The surface we are covering on SsgA, a sporulation protein from actinomycetes, runs from the edge of a β-sheet, past loops rich in aspartate, to a helical stretch with exposed hydrophobic side chains. Every structure and binding outcome here is a prediction from a modelled complex, and none is a measurement.

Here is the target: MNMSGGGHTLADVALDITVECMDDRGIRHEIDTVLGYRRTDPFAVSMTFVTGEGNLVWTFGRDLLMRGAHSPTGDGDVHVSPAVSFTGRAMVSIELSSPDGHLVLLARTSDVDDFLTRSSAVVSPGTESEHFDVDMLISQVLAS

And here is our starting minibinder, 64 residues long: MRMILKGWDIRMRIKKRRDPETGEEYKYLLVRFRKPRRGRRQYVMPVDDPEEMYEKIEEALRRR

Here is the predicted structure of the unmutated complex.
């Protein structure tokens, strides 16, 4: 099963963006990425990293992305904060940690804002519980 | 709580955070689903009643 394929194609919002990361040598890399949102998973956003070896998906709280875009916010495996690119552009830093690896990504603030605006139109922040189905969430996790 | 279900390491905690604008503390639910070589999922749910949501999720997980 492809870890990322189903989530992208079924999203209520899918925004194609490019994110930056820096390797251990300080070389910047660009990664094609899809930000996804579905009303059936109303508390979460997905980041799908498009690679030549397949796609990798991270799903994390929309609230964390919203707050972190303006003030350092983090918990557990995900930390989000305002940042600046090498060229001085406003960015959002997204730090993803797991036993398998650690990744720090910079997304343009304009892209994050656009995505959050679109996802808020699907399910308004604060109304997520009205769309939340616990059994659906667990089924989606177990099927992935 | 912590549970292993079909290879997923599932952890859930009620946590507190302070809203920087209002200064008020509020509770939220942190839910983590981790499985090697699969995607990662971490939810932050700032719901009105995090204890109720915690129990709903825990009961649904036990049914699986």
């Amino acid at each position: 099963m492809n870890m990322s394929g189903g989530g992208h194609t079924l999203a209520d919002v899918a925004l194609d963006i490019t994110v930056e990361c820096m390797d251990d040598r300080g070389i910047r890399h660009e990664i094609d990425t899809v930000l996804g949102y579905r009303r059936t998973d109303p508390f979460a956003v997905s980041m799908t990293f498009v690679t030549g070896e397949g796609n990798l998906v991270w799903t994390f709280g929309r609230d964390l992305l919203m707050r972190g875009a303006h003030s350092p916010t983090g918990d557990g495996d995900v930390h989000v904060s305002p940042a600046v690119s090498f060229t001085g552009r406003a960015m959002v830093s997204i730090e993803l940690s797991s036993p398998d690896g650690h990744l720090v990504l910079l997304a343009r603030t304009s892209d994050v804002d656009d995505f959050l605006t679109r996802s808020s139109a699907v399910v308004s922040p604060g109304t997520e519980s009205e769309h939340f189905d616990v059994d659906m969430l667990i089924s989606q996790v177990l099927a992935s | 709580m912590r549970m292993i279900l079909k290879g997923w390491d599932i952890r859930m905690r009620i946590k507190k955070r302070r809203d920087p604008e209002t200064g008020e503390e509020y509770k939220y639910l942190l839910v983590r689903f981790r499985k090697p070589r699969r995607g990662r999922r971490q939810y932050v749910m700032p719901v009105d009643d995090p204890e109720e949501m915690y129990e709903k999720i825990e009961e649904a997980l036990r049914r699986r």

The binder's fourth strand pairs with the target's T59 and G61, its neighbouring strands face the target's R67, D75 and D77, and its helix lies along the target's F132, V134 and I138. Each candidate edits the incumbent, the best binder so far.

Introducing R38F/R41Y into the binder leaves its predicted affinity about where it was. In the loop, R38 hydrogen-bonds to the backbone of the target's S144, whereas phenylalanine finds no lasting partner. On the fourth strand, Y41 keeps the arginine's packing against the target's T59 and V141 and adds a hydrogen bond to S144. Loss and gain may cancel, and we keep the starting design.

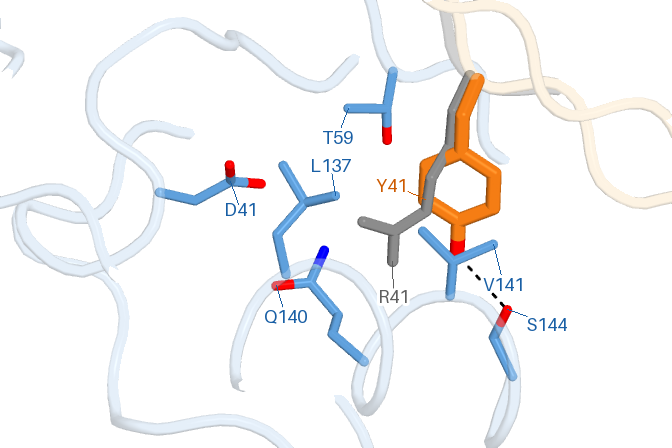
Here is R41Y near T59, V141 and S144, with the old side chain gray, the new one orange and target residues blue. Dashes in these pictures mark polar contacts in a single prediction; the text counts only contacts that most of the models share.

When you put R34E/R41Y into the binder, predicted affinity falls. The tyrosine again reaches the target's S144, but the third strand loses R34's salt bridge to the target's D77 and its packing on P99. Since R41Y also appears in the previous, neutral pair, suspicion falls on reversing a charge near an aspartate. Neither edit stays.

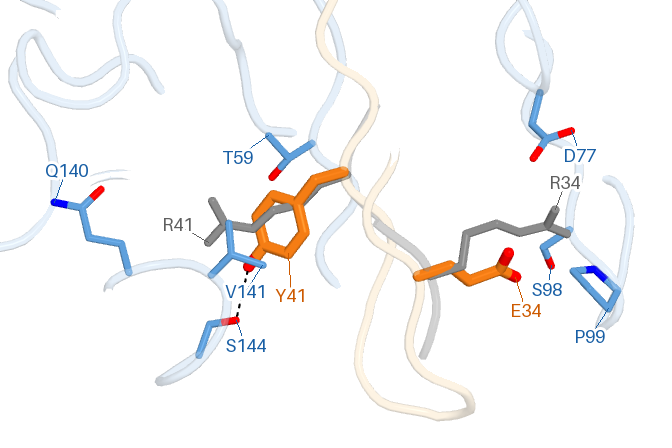
R34E and R41Y appear with the target's T59, D77, P99 and S144.

The Y28F/Q42E variant is thought to leave the binder better able to bind. On the third strand, F28 gives up tyrosine's hydrogen bond to the target's D75 but still packs there. E42 preserves the strand pairing, and its hydrogen bonds shift from the target's D75 and D77 backbone to that of D77 and V78, with added packing. Perhaps that fit outweighs the like charge of D77. This pair becomes the incumbent.

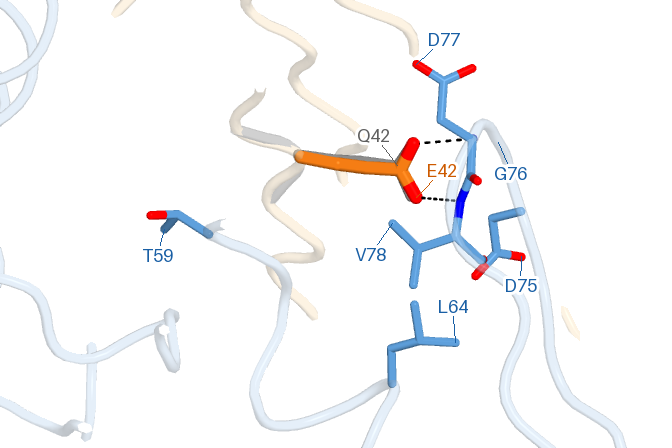
Q42E is shown with the target's T59, G76, D77 and V78.

Relative to the incumbent, R17L/K56Y makes a far poorer predicted binder. From the second strand, R17 forms salt bridges with the target's D63 and D75; leucine cannot, and only grazes R67. The binder's D19 also loses its bridge to that arginine. Y56, on the helix, packs more against the target's V134, which apparently cannot pay for the broken charge network. We drop both.

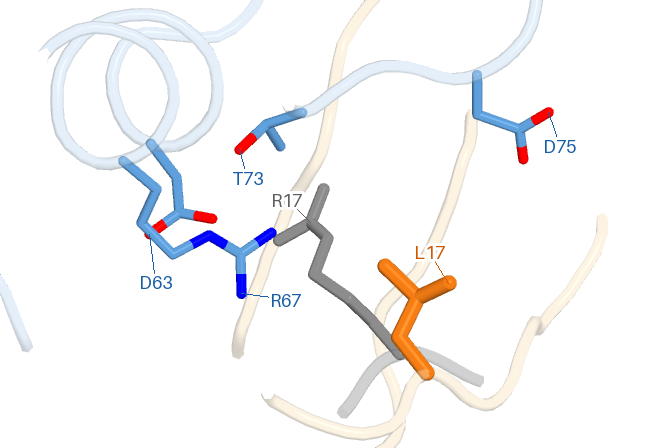
R17L sits among the target's D63, R67, T73 and D75.

Scoring F33W/L61F suggests much poorer binding, so the incumbent stands. On the third strand, W33 keeps the target's V141 and adds I138, which the helix's position 61 touches before and after. The contacts hardly explain so large a drop, though two bulkier residues might crowd the same patch.

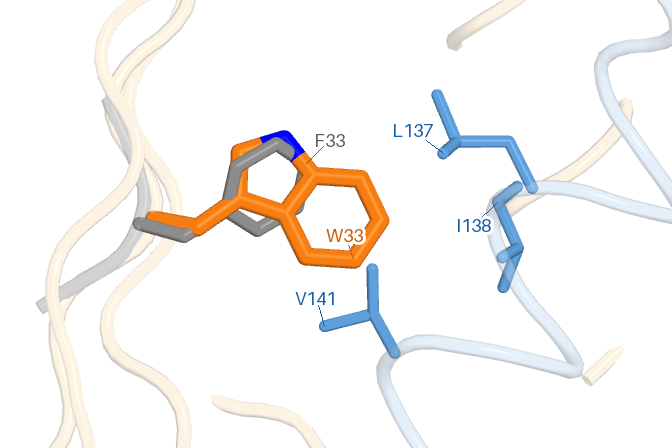
F33W faces the target's L137, I138 and V141.

We flag K15M/V47K for a possible affinity loss and set it aside. On the second strand, K15 donates a hydrogen bond to the backbone of the target's D75, which methionine's side chain cannot do. In a loop, V47 rests on the target's F43, while lysine makes no stable contact. Either mismatch could be responsible.

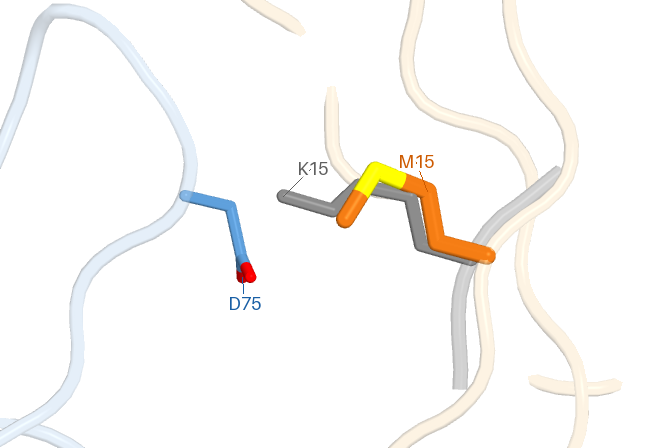
K15M is shown beside the target's D75.

Introducing R40M raises predicted affinity, and with a lone edit we can assign the credit. In the loop before the fourth strand, the arginine packs on the target's W58 and S98 and hydrogen-bonds to the backbone of S97 and T59. Methionine trades these for packing on the target's V78. A flexible nonpolar chain plausibly suits this spot better than a charge that must shed water. We carry it forward.

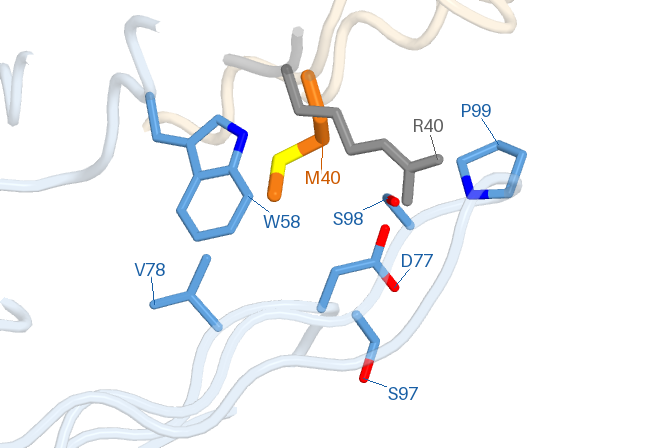
R40M appears with the target's W58, V78, S97 and S98.

When you put F28R/P46H into the binder, modelled affinity falls. R28 abandons the packing on the target's D75 and sits near the like charge of R67. Just past the fourth strand, histidine loses proline's contacts with the target's F43 and D63. Both changes look unhelpful, and neither is kept.

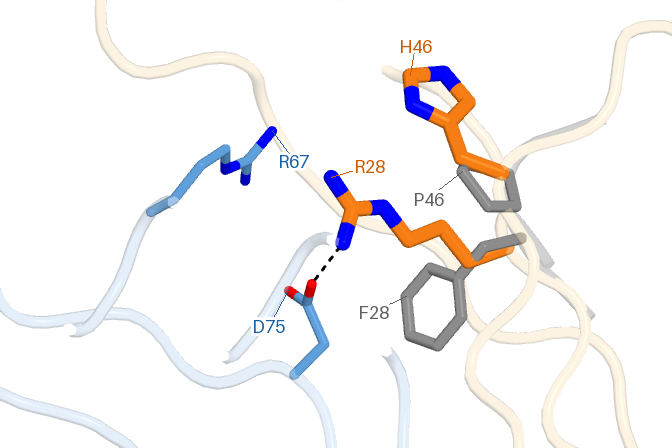
F28R and P46H are shown with the target's R67 and D75, the old binder laid onto the new pose.

The P36K/E42W variant is thought to be far less able to bind. Loop position 36 goes from brushing the target's D100 to having no regular partner. W42 keeps the strand pairing and spreads onto the target's F60 and D75, but glutamate's hydrogen bonds to the D77 and V78 backbone disappear, as does the binder's K15 contact with D75. The large ring may disturb this loop of the target. The incumbent stays.

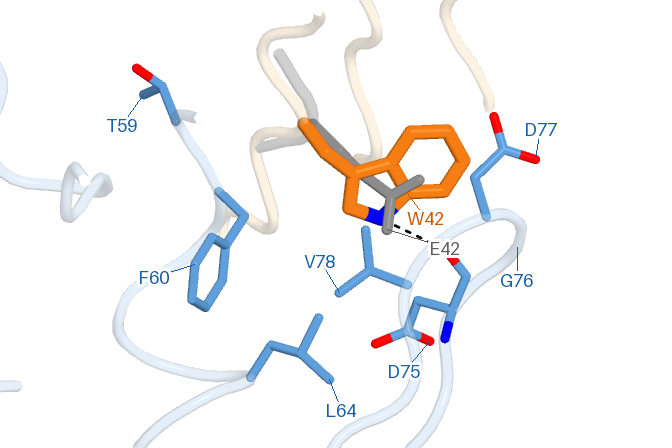
E42W lies among the target's F60, D75, D77 and V78.

Relative to the incumbent, F28M/R37K gives a poorer predicted binder, and we discard it. Methionine still packs on the target's D75, though perhaps less snugly than a flat ring. In the loop, position 37 loses its backbone hydrogen bond to the target's D100. We cannot separate the two effects.

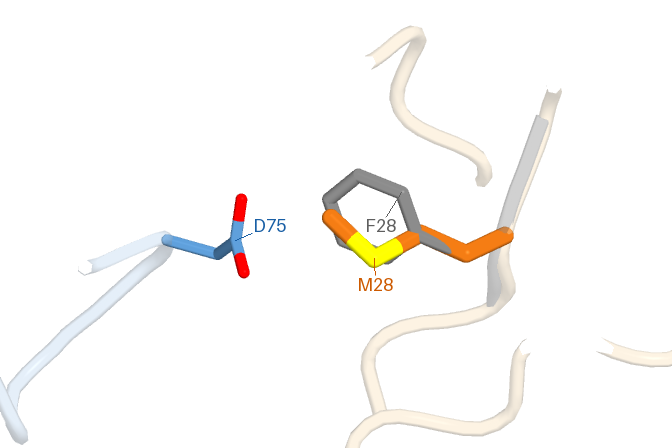
F28M is shown against the target's D75.

Scoring L5W/R37K suggests essentially unchanged binding. On the first strand, tryptophan keeps leucine's contact with the target's L142 and adds I138. This time K37 retains the backbone bond to the target's D100, so lysine need not break it. With no clear gain from the larger ring, we keep the incumbent.

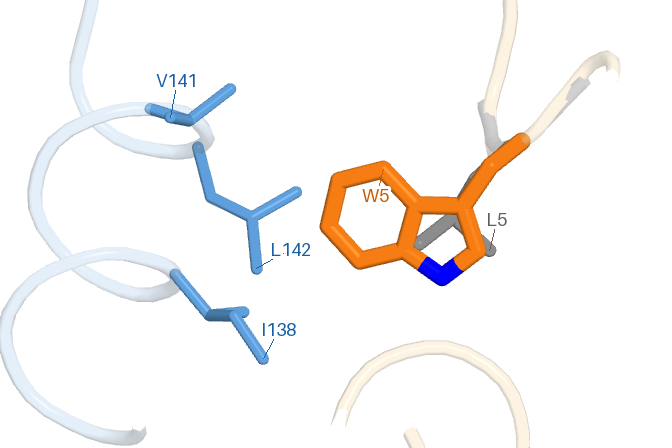
L5W appears with the target's I138, V141 and L142.

We flag R32Q/M53R for a possible affinity gain and adopt it. On the third strand, glutamine gives up R32's salt bridge with the target's D77. On the helix, R53 packs on the target's F132 as methionine does and adds a hydrogen bond to S129. Arginine's long chain and polar tip can serve both partners, but either edit could be driving the gain.

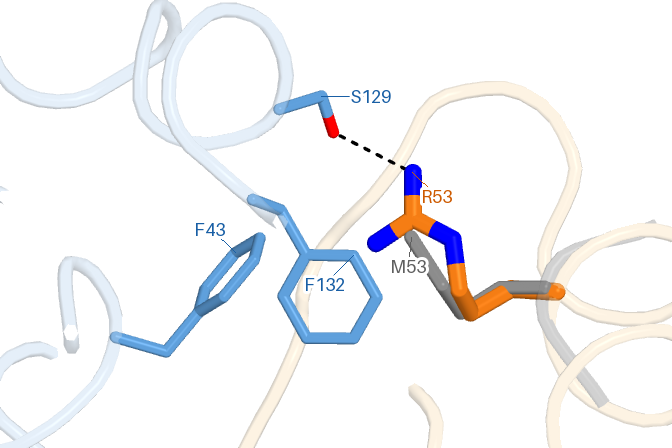
M53R is shown with the target's F43, S129 and F132.

Introducing P46K/A60H sharply lowers predicted affinity. Lysine only skims the target's F43, where proline packs against both F43 and D63. H60 keeps alanine's contact with the target's V134 and hydrogen-bonds to D135, but the binder's R63 loses its salt bridge there. Both replacements of P46 lose its packing, hinting that the compact ring matters. We keep neither edit.

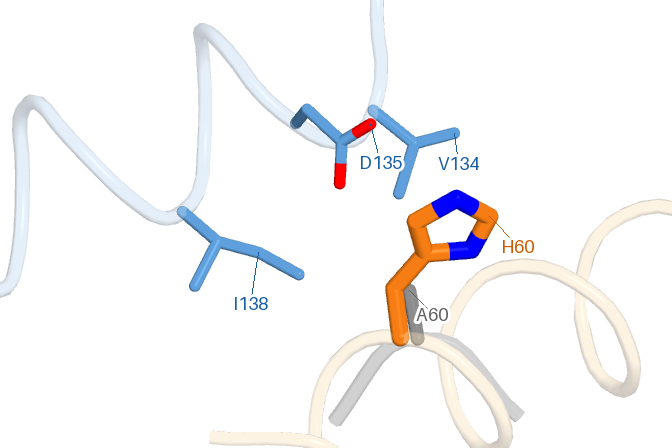
A60H faces the target's V134, D135 and I138.

When you put R17S/Y43Q into the binder, predicted affinity falls steeply. Serine, short and uncharged, loses the bridges to the target's D63 and D75. On the fourth strand, glutamine loses tyrosine's hydrogen bond to the target's D41 and most of its packing on D41, A44 and L137. Two likely anchors go at once, and the incumbent stands.

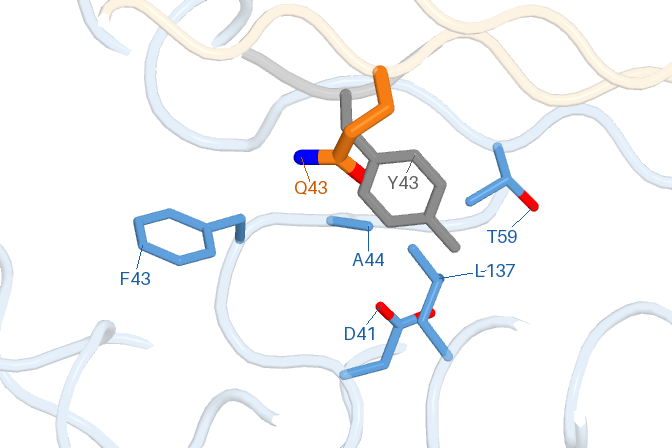
Y43Q appears with the target's D41, F43, A44 and L137.

The R53M/R64Q variant is thought to be about as able to bind as the incumbent, which stays. M53 still packs on the target's F132, without the S129 bond. At the binder's tail, Q64 gives up arginine's polar contacts with the target's D135 and S139, while keeping I138 and adding L142. Packing may matter more than polar bonds at these positions.

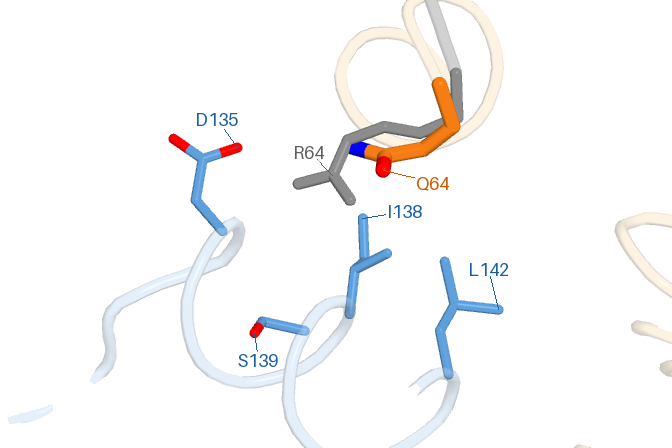
R64Q is shown with the target's D135, I138, S139 and L142.

Relative to the incumbent, D19L/R41Q makes a poorer predicted binder, so we pass on it. On the second strand, leucine removes the salt bridge to the target's R67. Q41 keeps the packing on the target's T59 and V141 and adds a hydrogen bond to S144. The lost charge pair seems the likelier cause.

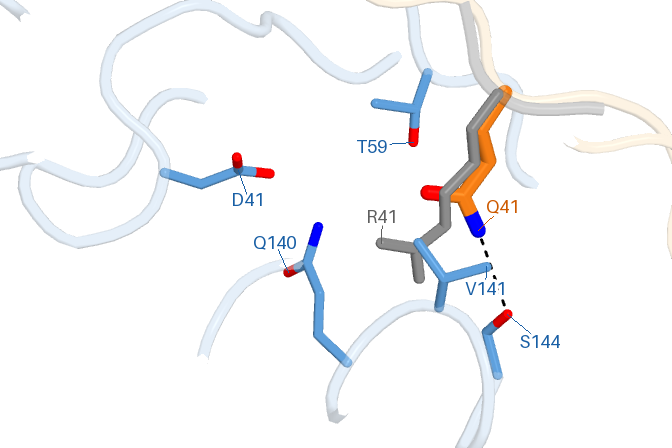
R41Q sits near the target's T59, V141 and S144.

Scoring G39P/R41V suggests better binding, and we take both edits. Glycine only brushes the target's P99 and D100, whereas proline packs along L56, V57 and W58 and may stiffen the binder's loop. V41 keeps the target's T59 but lets go of V141; its branched side chain generally suits a strand. The two share the credit.

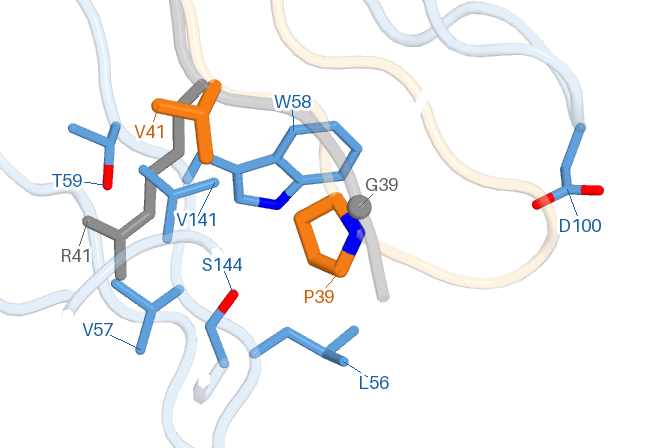
G39P and R41V appear with the target's L56, V57, W58 and T59.

Our best design therefore carries Y28F/R32Q/G39P/R40M/R41V/Q42E/M53R. It is predicted to bind far better than the start, with a confidently modelled interface.

Here is its sequence: MRMILKGWDIRMRIKKRRDPETGEEYKFLLVQFRKPRRPMVEYVMPVDDPEERYEKIEEALRRR

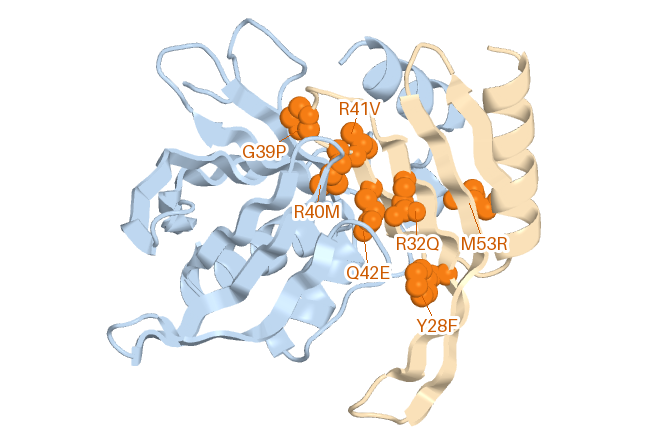
The whole final complex shows the target in pale blue, the binder in pale orange and the changed side chains as orange spheres.

So what does this target want? The predictions favor a strand paired with its T59 and G61, approached through nonpolar residues at binder positions 39 to 41. Methionine at 40 is the only edit supported on its own. They favor glutamate at binder position 42, against the target's D77 and V78 backbone, and tyrosine at 43, reaching the target's D41 and L137.

Around the target's charged residues, the predictions favor keeping the binder's R17 for D63 and D75, D19 for R67, R34 for D77, K15 for the D75 backbone, and F28 packed alongside. The target's F43 seems to prefer the binder's compact P46 and V47, while its F132, V134, I138, V141 and L142 call for nonpolar packing from binder positions 5, 8, 33, 53, 57, 60 and 61.

Most of these preferences are inferred from paired edits. With that caution, avoid stripping the charges at binder positions 17 and 19, reversing the one at 34, putting positive charge at 28, 46 or 47, or adding bulk at 33, 42, 60 or 61 simply because a larger residue can touch more of the target.